# Interface replacements in a minibinder against 5-formyltetrahydrofolate cyclo-ligase

Target, 5-formyltetrahydrofolate cyclo-ligase from Burkholderiales (possibly a single domain): MRKALLAARRALPDTTRAGWDAVIAQRLLDWCAQENVKELGVYWPLHGEPDLHGAYVQLAARGVALSLPVVLEKHAPLAFSDWTPGEPMVKDGMGVAVPARLRLRPAPATLLVPCLGFNEERYRLGYGGGYYDRTLEHAPRPRTLGVAYGCLKASFASGTYDIALDHVVTEGDLY

Starting minibinder, 72 residues: NNEILDDDEMFDLKLETMEDYAEEYGFTEKQHADFYSEFRMSFDQYGADVKNEDQLKEFMKEVLEEFLEKNQ

Structure prediction before any mutation:
Amino acid sequence: MRKALLAARRALPDTTRAGWDAVIAQRLLDWCAQENVKELGVYWPLHGEPDLHGAYVQLAARGVALSLPVVLEKHAPLAFSDWTPGEPMVKDGMGVAVPARLRLRPAPATLLVPCLGFNEERYRLGYGGGYYDRTLEHAPRPRTLGVAYGCLKASFASGTYDIALDHVVTEGDLY
Amino acid sequence: NNEILDDDEMFDLKLETMEDYAEEYGFTEKQHADFYSEFRMSFDQYGADVKNEDQLKEFMKEVLEEFLEKNQ
């Protein structure tokens, strides 16, 4: 299933992605205002993921405390570092940018979760590393907003220990 | 050919190769996640000189062989 979803996402025209990213960005901004979000763990977009950097800049300007996930240990939950848009970055082994100077912090109360796919019950399909799943297993669990393009909604069974996302935002809907 | 892959092409090839190994060796979801972690940490430490498809596949095959040996 992952290969098919990767291929479908990769096939999206650049102009389509740009338009959808703008809609998702606005939905994220509105949701954060509506939910009175004070701190948000965001993600650095990998190839094909919605690019929400413009929204991140606006959230930071509004005083929302942003953080980025960092992989520090094998088989562990994600760590998080405070992040200011524009600071120096380095790339990890999967090409994810992280702050060059880490300022580790506890998991944020609200977490943006990139999804390769998602289903009717808001279970997420990721890239297979299990890092978000391990992060969400621990208390206190962050409130989650999944991010995906609507065309990557799929039918699949969740695993016994999978955790559904609280919401998923796409260019077409908020689930 | 020795074409240098950009970051997006590298990312795609990493994921595709991991899916191919999972299918070929019948990885469980746990084994897939464990291999992903092993590869990622190894690539962070030793992957700086990997620039093209042949180099990446050679690197990932070495990680795979070690992974299979550890997991009996």

The target site combined a basic helical patch (R2, K3, R10) with loops around H47, V71–H75, G93–M94 and Y127–G130. Binder helix 1 faced the basic patch and H47, helix 2 faced V71–H75, and both met M94 and Y127. All structures and outcomes were computed rather than measured, so even plausible binding effects remain predictions.

## Mutant 1: E19I and R40F

Both replacements removed salt bridges, from binder E19 to target R2 and from binder R40 to target D92. Predicted binding was essentially unchanged, and the starting design was kept. I19 touched target K3, while F40 lay against V71 and D92–M94. Nonpolar contact may have made up for the lost charge pairs.

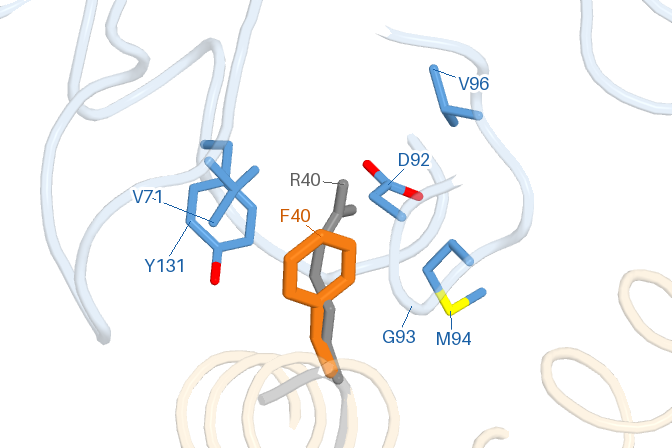
R40F near target V71, D92, G93 and M94, with the old side chain gray, the new one orange and target residues blue. In every panel, a dashed line is a polar contact in that particular model; a bond that most other predictions lack is treated as absent in the text.

## Mutant 2: R40F and E53R

R40F again removed the bridge to target D92, this time alongside a charge reversal at binder E53, a helix 3 residue without persistent target contact. The calculation strongly disfavored the pair, which was dropped. No reliable binding arrangement emerged, so contacts could not explain the loss.

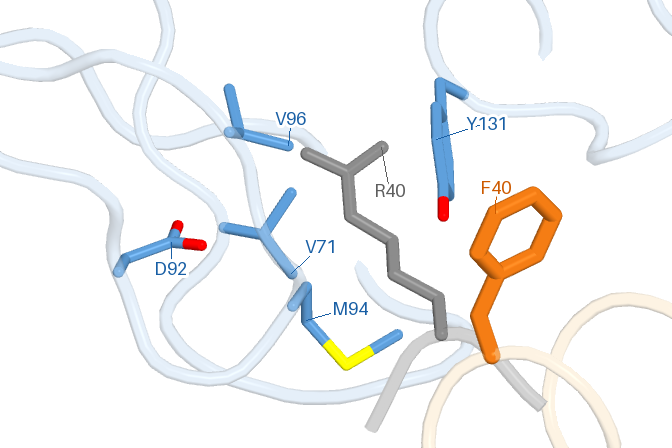
R40F with target V71, D92, M94 and Y131.

## Mutant 3: E19I and M41F

E19I, opposite target R2 and K3, was combined with replacement of binder M41, which touched only target K74 from helix 2. The result was a predicted gain and became the best design so far. I19 rested against target R2, and F41 extended along V71, L72, E73 and K74. The ring's broader coverage of this loop probably helped, although neither replacement was tested alone.

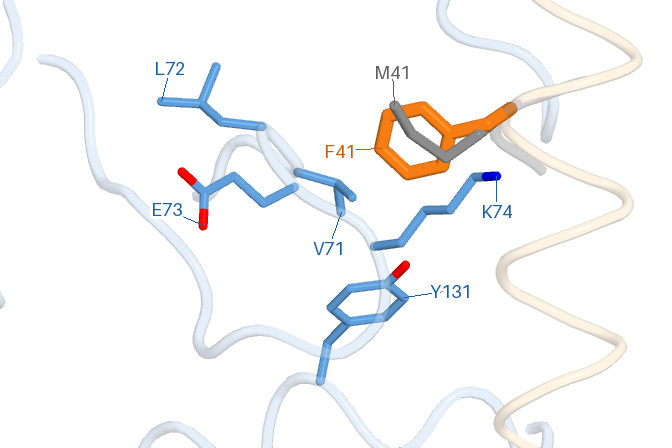
M41F beside target V71, L72, E73 and K74.

## Mutant 4: F11R, E29D and F41Y

Binder F11 had nestled among target L46, H47, M94 and Y127, while E29 paired with target R2 and F41 covered the V71–K74 loop. The mutant was a far poorer predicted binder and was discarded. R11 hydrogen-bonded to the target G95 backbone but left H47 and Y127. The shorter D29 lost its salt bridge, and Y41 retained only target K74. Any of these losses could have contributed.

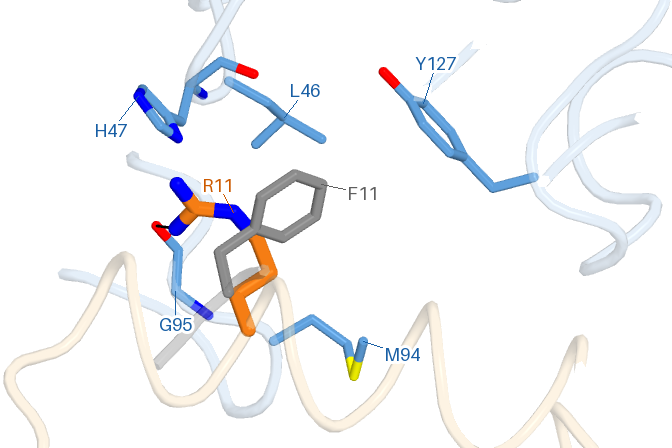
F11R among target L46, H47, M94, G95 and Y127.

## Mutant 5: D12W, S37F and R40S

Binder D12 had bonded to target R10 and H47, S37 to target Y131, and R40 to target D92. Replacing them was predicted to impair binding severely, and nothing was carried forward. W12 and F37 made contact without those polar bonds, S40 reached only target M94, and binder F41 lost target V71 and L72. Added bulk apparently could not offset the missing bonds and disturbed packing.

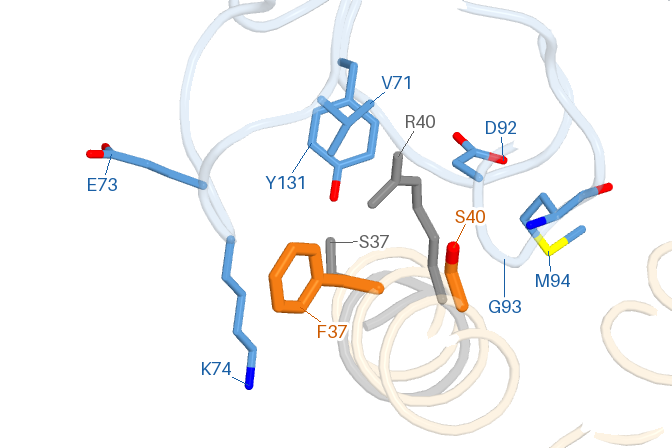
S37F and R40S with target V71, K74, D92, M94 and Y131.

## Mutant 6: S37D and F41K

Charged residues replaced binder S37, which hydrogen-bonded to target Y131, and F41, which lay along the target V71–K74 loop. The combination was computed to be unfavorable and was not kept. D37 added hydrogen bonds to target H75, but K41 touched only K74. Reduced loop coverage and two neighboring lysines may have outweighed the new bonds.

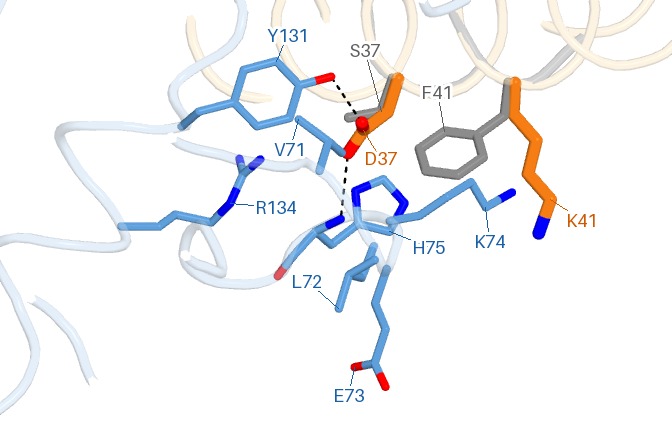
S37D and F41K near target V71–H75, Y131 and R134.

## Mutant 7: Y36E, R40L and D44A

In helix 2, Y36 had contacted target M94, Y127–G129 and Y131, R40 had paired with target D92, and D44 had bonded to the target G93 backbone. The calculation showed no clear preference, leaving the best design so far in place. E36 hydrogen-bonded to the backbone of target G128 and G129, L40 met V71, G93 and M94, and A44 only grazed G93. Gains, including a bridge from binder D34 to target R134, may have balanced the losses.

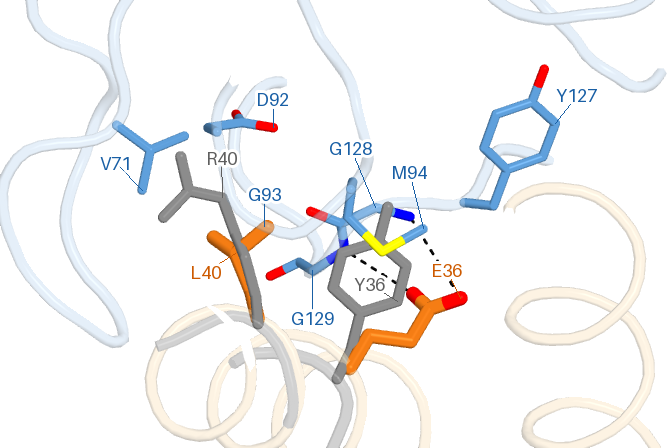
Y36E and R40L with target V71, M94 and Y127–G129.

## Mutant 8: D8H, D12T and L15I

Along helix 1, D8 had touched target H47, D12 had bonded to target R10 and H47, and L15 had met target L6 and Y127. A predicted loss followed, and the mutant was set aside. H8 gained a hydrogen bond to the target H47 backbone, and I15 exchanged target L6 for M94. Neutral T12 kept neither of the aspartate's bonds, a plausible source of the loss.

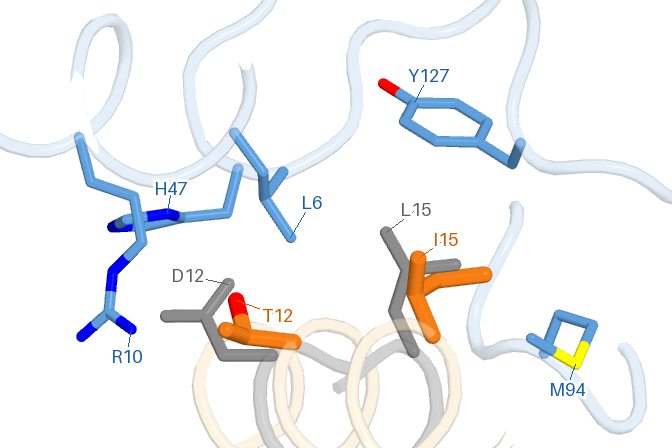
L15I and D12T near target L6, R10, H47, M94 and Y127.

## Mutant 9: S37D and R40M

These helix 2 replacements affected S37, the partner of target Y131, and R40, the partner of target D92. Computed binding stayed about level, so neither was adopted. D37 bonded to target H75, Y131 and R134, while M40 lay against V71, G93 and M94. The new bridge to R134 may have compensated for losing the D92 bridge and the hydrogen bond from binder D44.

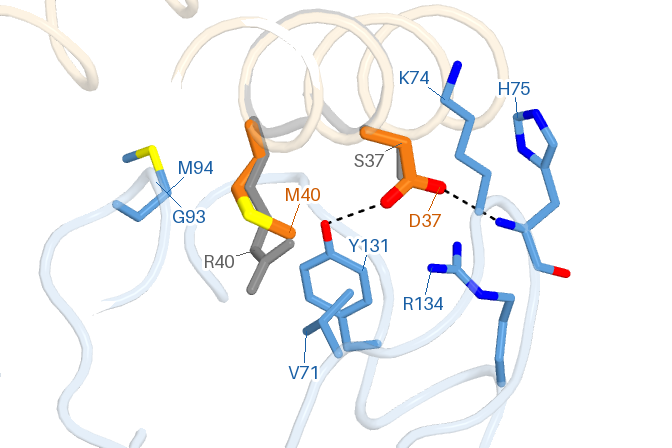
R40M and S37D with target V71, H75, M94, Y131 and R134.

## Mutant 10: M18V and F41K

Binder M18 had reached target M94 from helix 1, and F41 had spanned target V71–K74. This pair was disfavored by the calculation and dropped. The shorter V18 made no lasting target contact, and K41 again met only K74. Reduced hydrophobic contact at both sites was a likely cause.

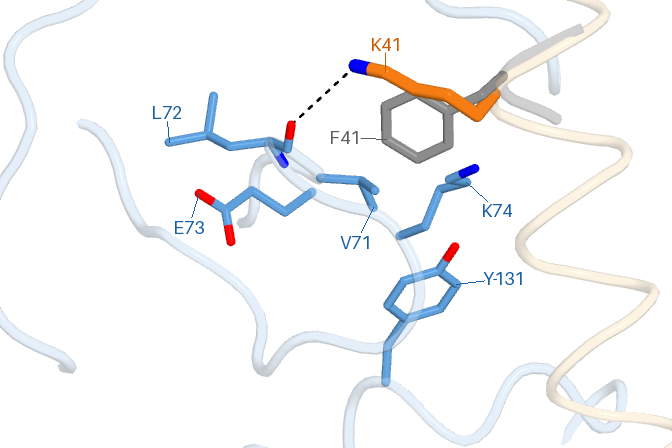
F41K beside target V71–K74.

## Mutant 11: D12L and D44L

Leucines replaced binder D12, bonded to target R10 and H47, and D44, bonded to the target G93 backbone. The predicted loss was large, and both aspartates were retained. The leucines stayed beside the same partners but formed no salt bridge or hydrogen bond. Covering polar groups without bonding to them was probably costly.

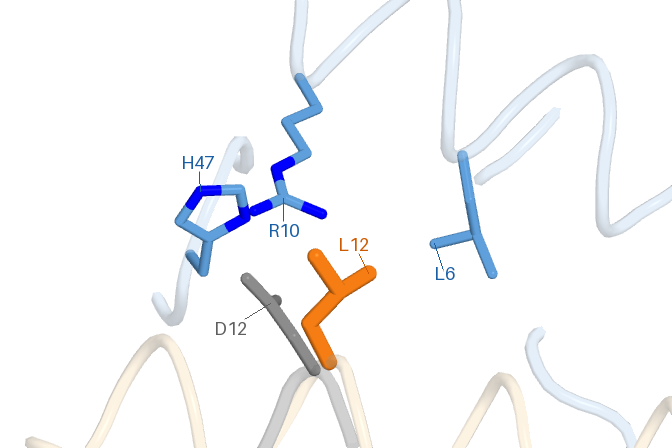
D12L near target L6, R10 and H47.

## Mutant 12: D8E and F41M

Binder D8, against target H47, was lengthened, and F41, along target V71–K74, reverted to methionine. The mutant was a poorer predicted binder and was not retained. E8 still touched target H47, whereas M41 reached only K74. Because D8E preserved both charge and contact, the missing ring was the likelier explanation.

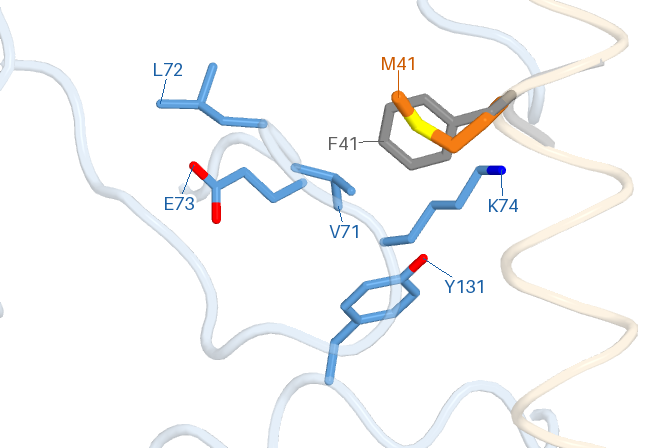
F41M with target V71–K74 and Y131.

## Mutant 13: S37F and F43L

In helix 2, S37 had touched target K74 and bonded to Y131, while F43 rested on target G93. The replacements were predicted to impair binding and were discarded. L43 kept its contact, but F37 lost the hydrogen bond, and binder F41 lost target L72. As in mutant 5, a ring at position 37 may have crowded F41, one helical turn away.

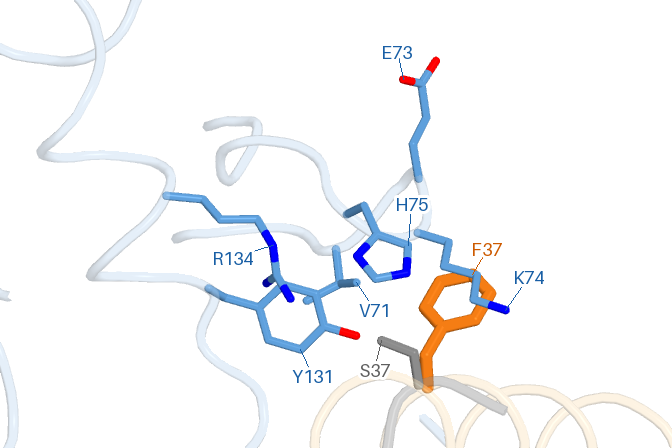
S37F near target K74, H75 and Y131.

## Mutant 14: F11H and F41Q

Polar residues replaced binder F11, among target L46, H47, M94 and Y127, and F41, on the target V71–K74 loop. The pair was computed to be highly unfavorable, and the best design so far stood. H11 touched target L46 and bonded to the M94 backbone, while Q41 bonded to K74. These hydrogen bonds apparently did not repay the lost nonpolar packing.

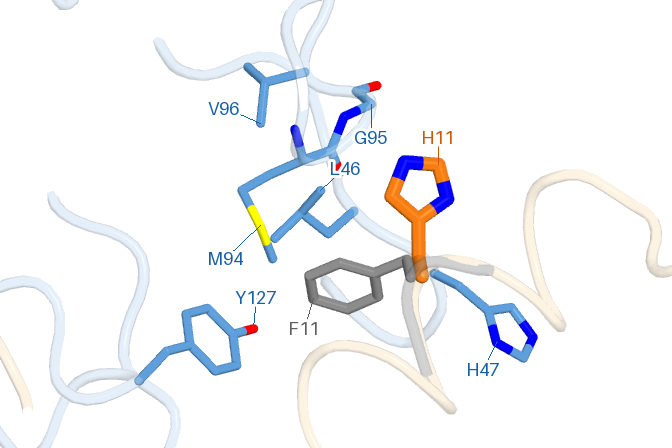
F11H among target L46, H47, M94 and Y127.

## Mutant 15: F11A and M18I

Both replacements lay in helix 1, where F11 contacted target L46, H47, M94 and Y127, and M18 also met M94. The calculation favored this mutant, making it the best design so far. A11 touched only target L46, and I18 kept M94. Binder L15 now reached target H47, while binder H32 and R40 bonded to the backbones of target Y127 and V71, respectively. The helices may have settled differently, but other contacts were lost, and the gain was not clearly explained.

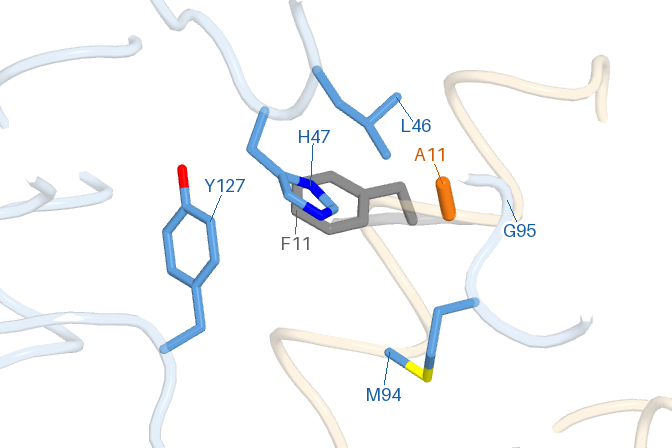
F11A with target L46, H47, M94 and Y127.

## Mutant 16: R40F, D44E and E66K

Binder R40 had bonded to target D92 and the V71 backbone, and D44 to the target G93 backbone. E66, in helix 3, had no persistent target contact. The combination was predicted to improve binding and was adopted. F40 covered target V71 and D92–M94, E44 kept the hydrogen bond while adding contact with D92 and G93, and K66 stayed off the interface. Closer packing may have helped, but the mixed results of earlier R40F mutants argued against crediting the ring alone.

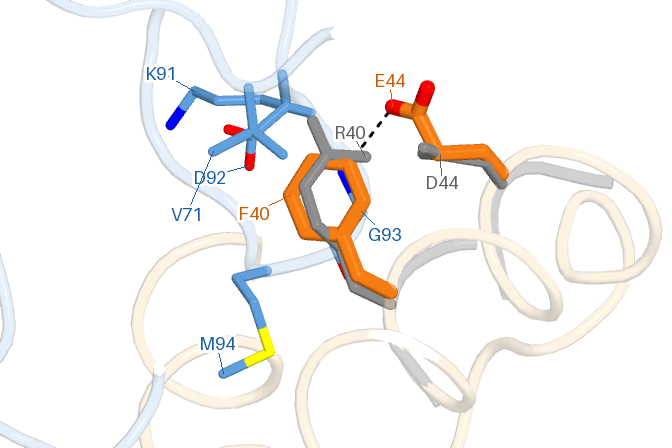
R40F and D44E near target V71 and K91–M94.

## Final design

Mutant 16 was the best overall and a far better predicted binder than the starting design, with a confidently modelled interface. It carried F11A, M18I, E19I, R40F, M41F, D44E and E66K.

Final sequence: NNEILDDDEMADLKLETIIDYAEEYGFTEKQHADFYSEFFFSFEQYGADVKNEDQLKEFMKEVLEKFLEKNQ

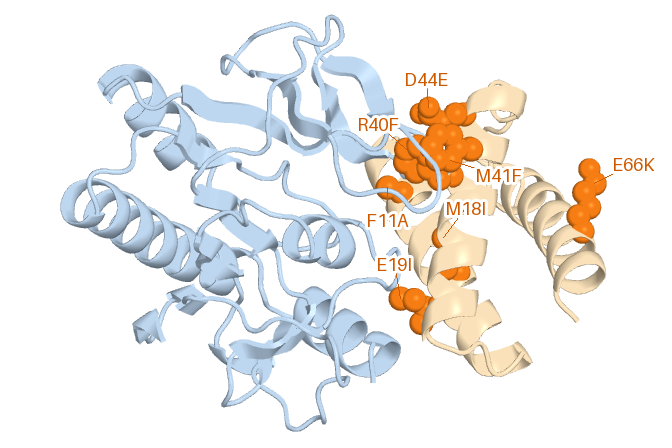
The final complex, with the target pale blue, the binder pale orange and side chains that differ from the start as orange spheres.

## What the predictions favored

Because replacements were always combined, preferences at single positions remained inferences. The most consistent was phenylalanine at binder position 41, covering target V71–K74. Methionine, lysine, glutamine and even tyrosine reached only K74. Every mutant that replaced binder D12, the partner of target R10 and H47, was also disfavored.

Binder position 40 accommodated arginine or a sizeable hydrophobic residue against target V71 and M94, whereas serine accompanied a large predicted loss. Position 37 suited serine or aspartate bonded to target Y131, rather than phenylalanine. Position 44 accepted an acid bonded to target G93, or alanine in one combination, while leucine appeared only in a strongly disfavored mutant. Position 11 needed no ring: alanine was favored alongside an isoleucine at 18 that still reached target M94, whereas mutants with arginine or histidine at 11 were disfavored.

Overall, the predictions favored a binder with acids facing the target's basic helix and nonpolar side chains covering its V71–K74 loop and M94. Trading that loop coverage for polar contacts, or the bonds of binder D12 for hydrophobic bulk, was consistently disfavored.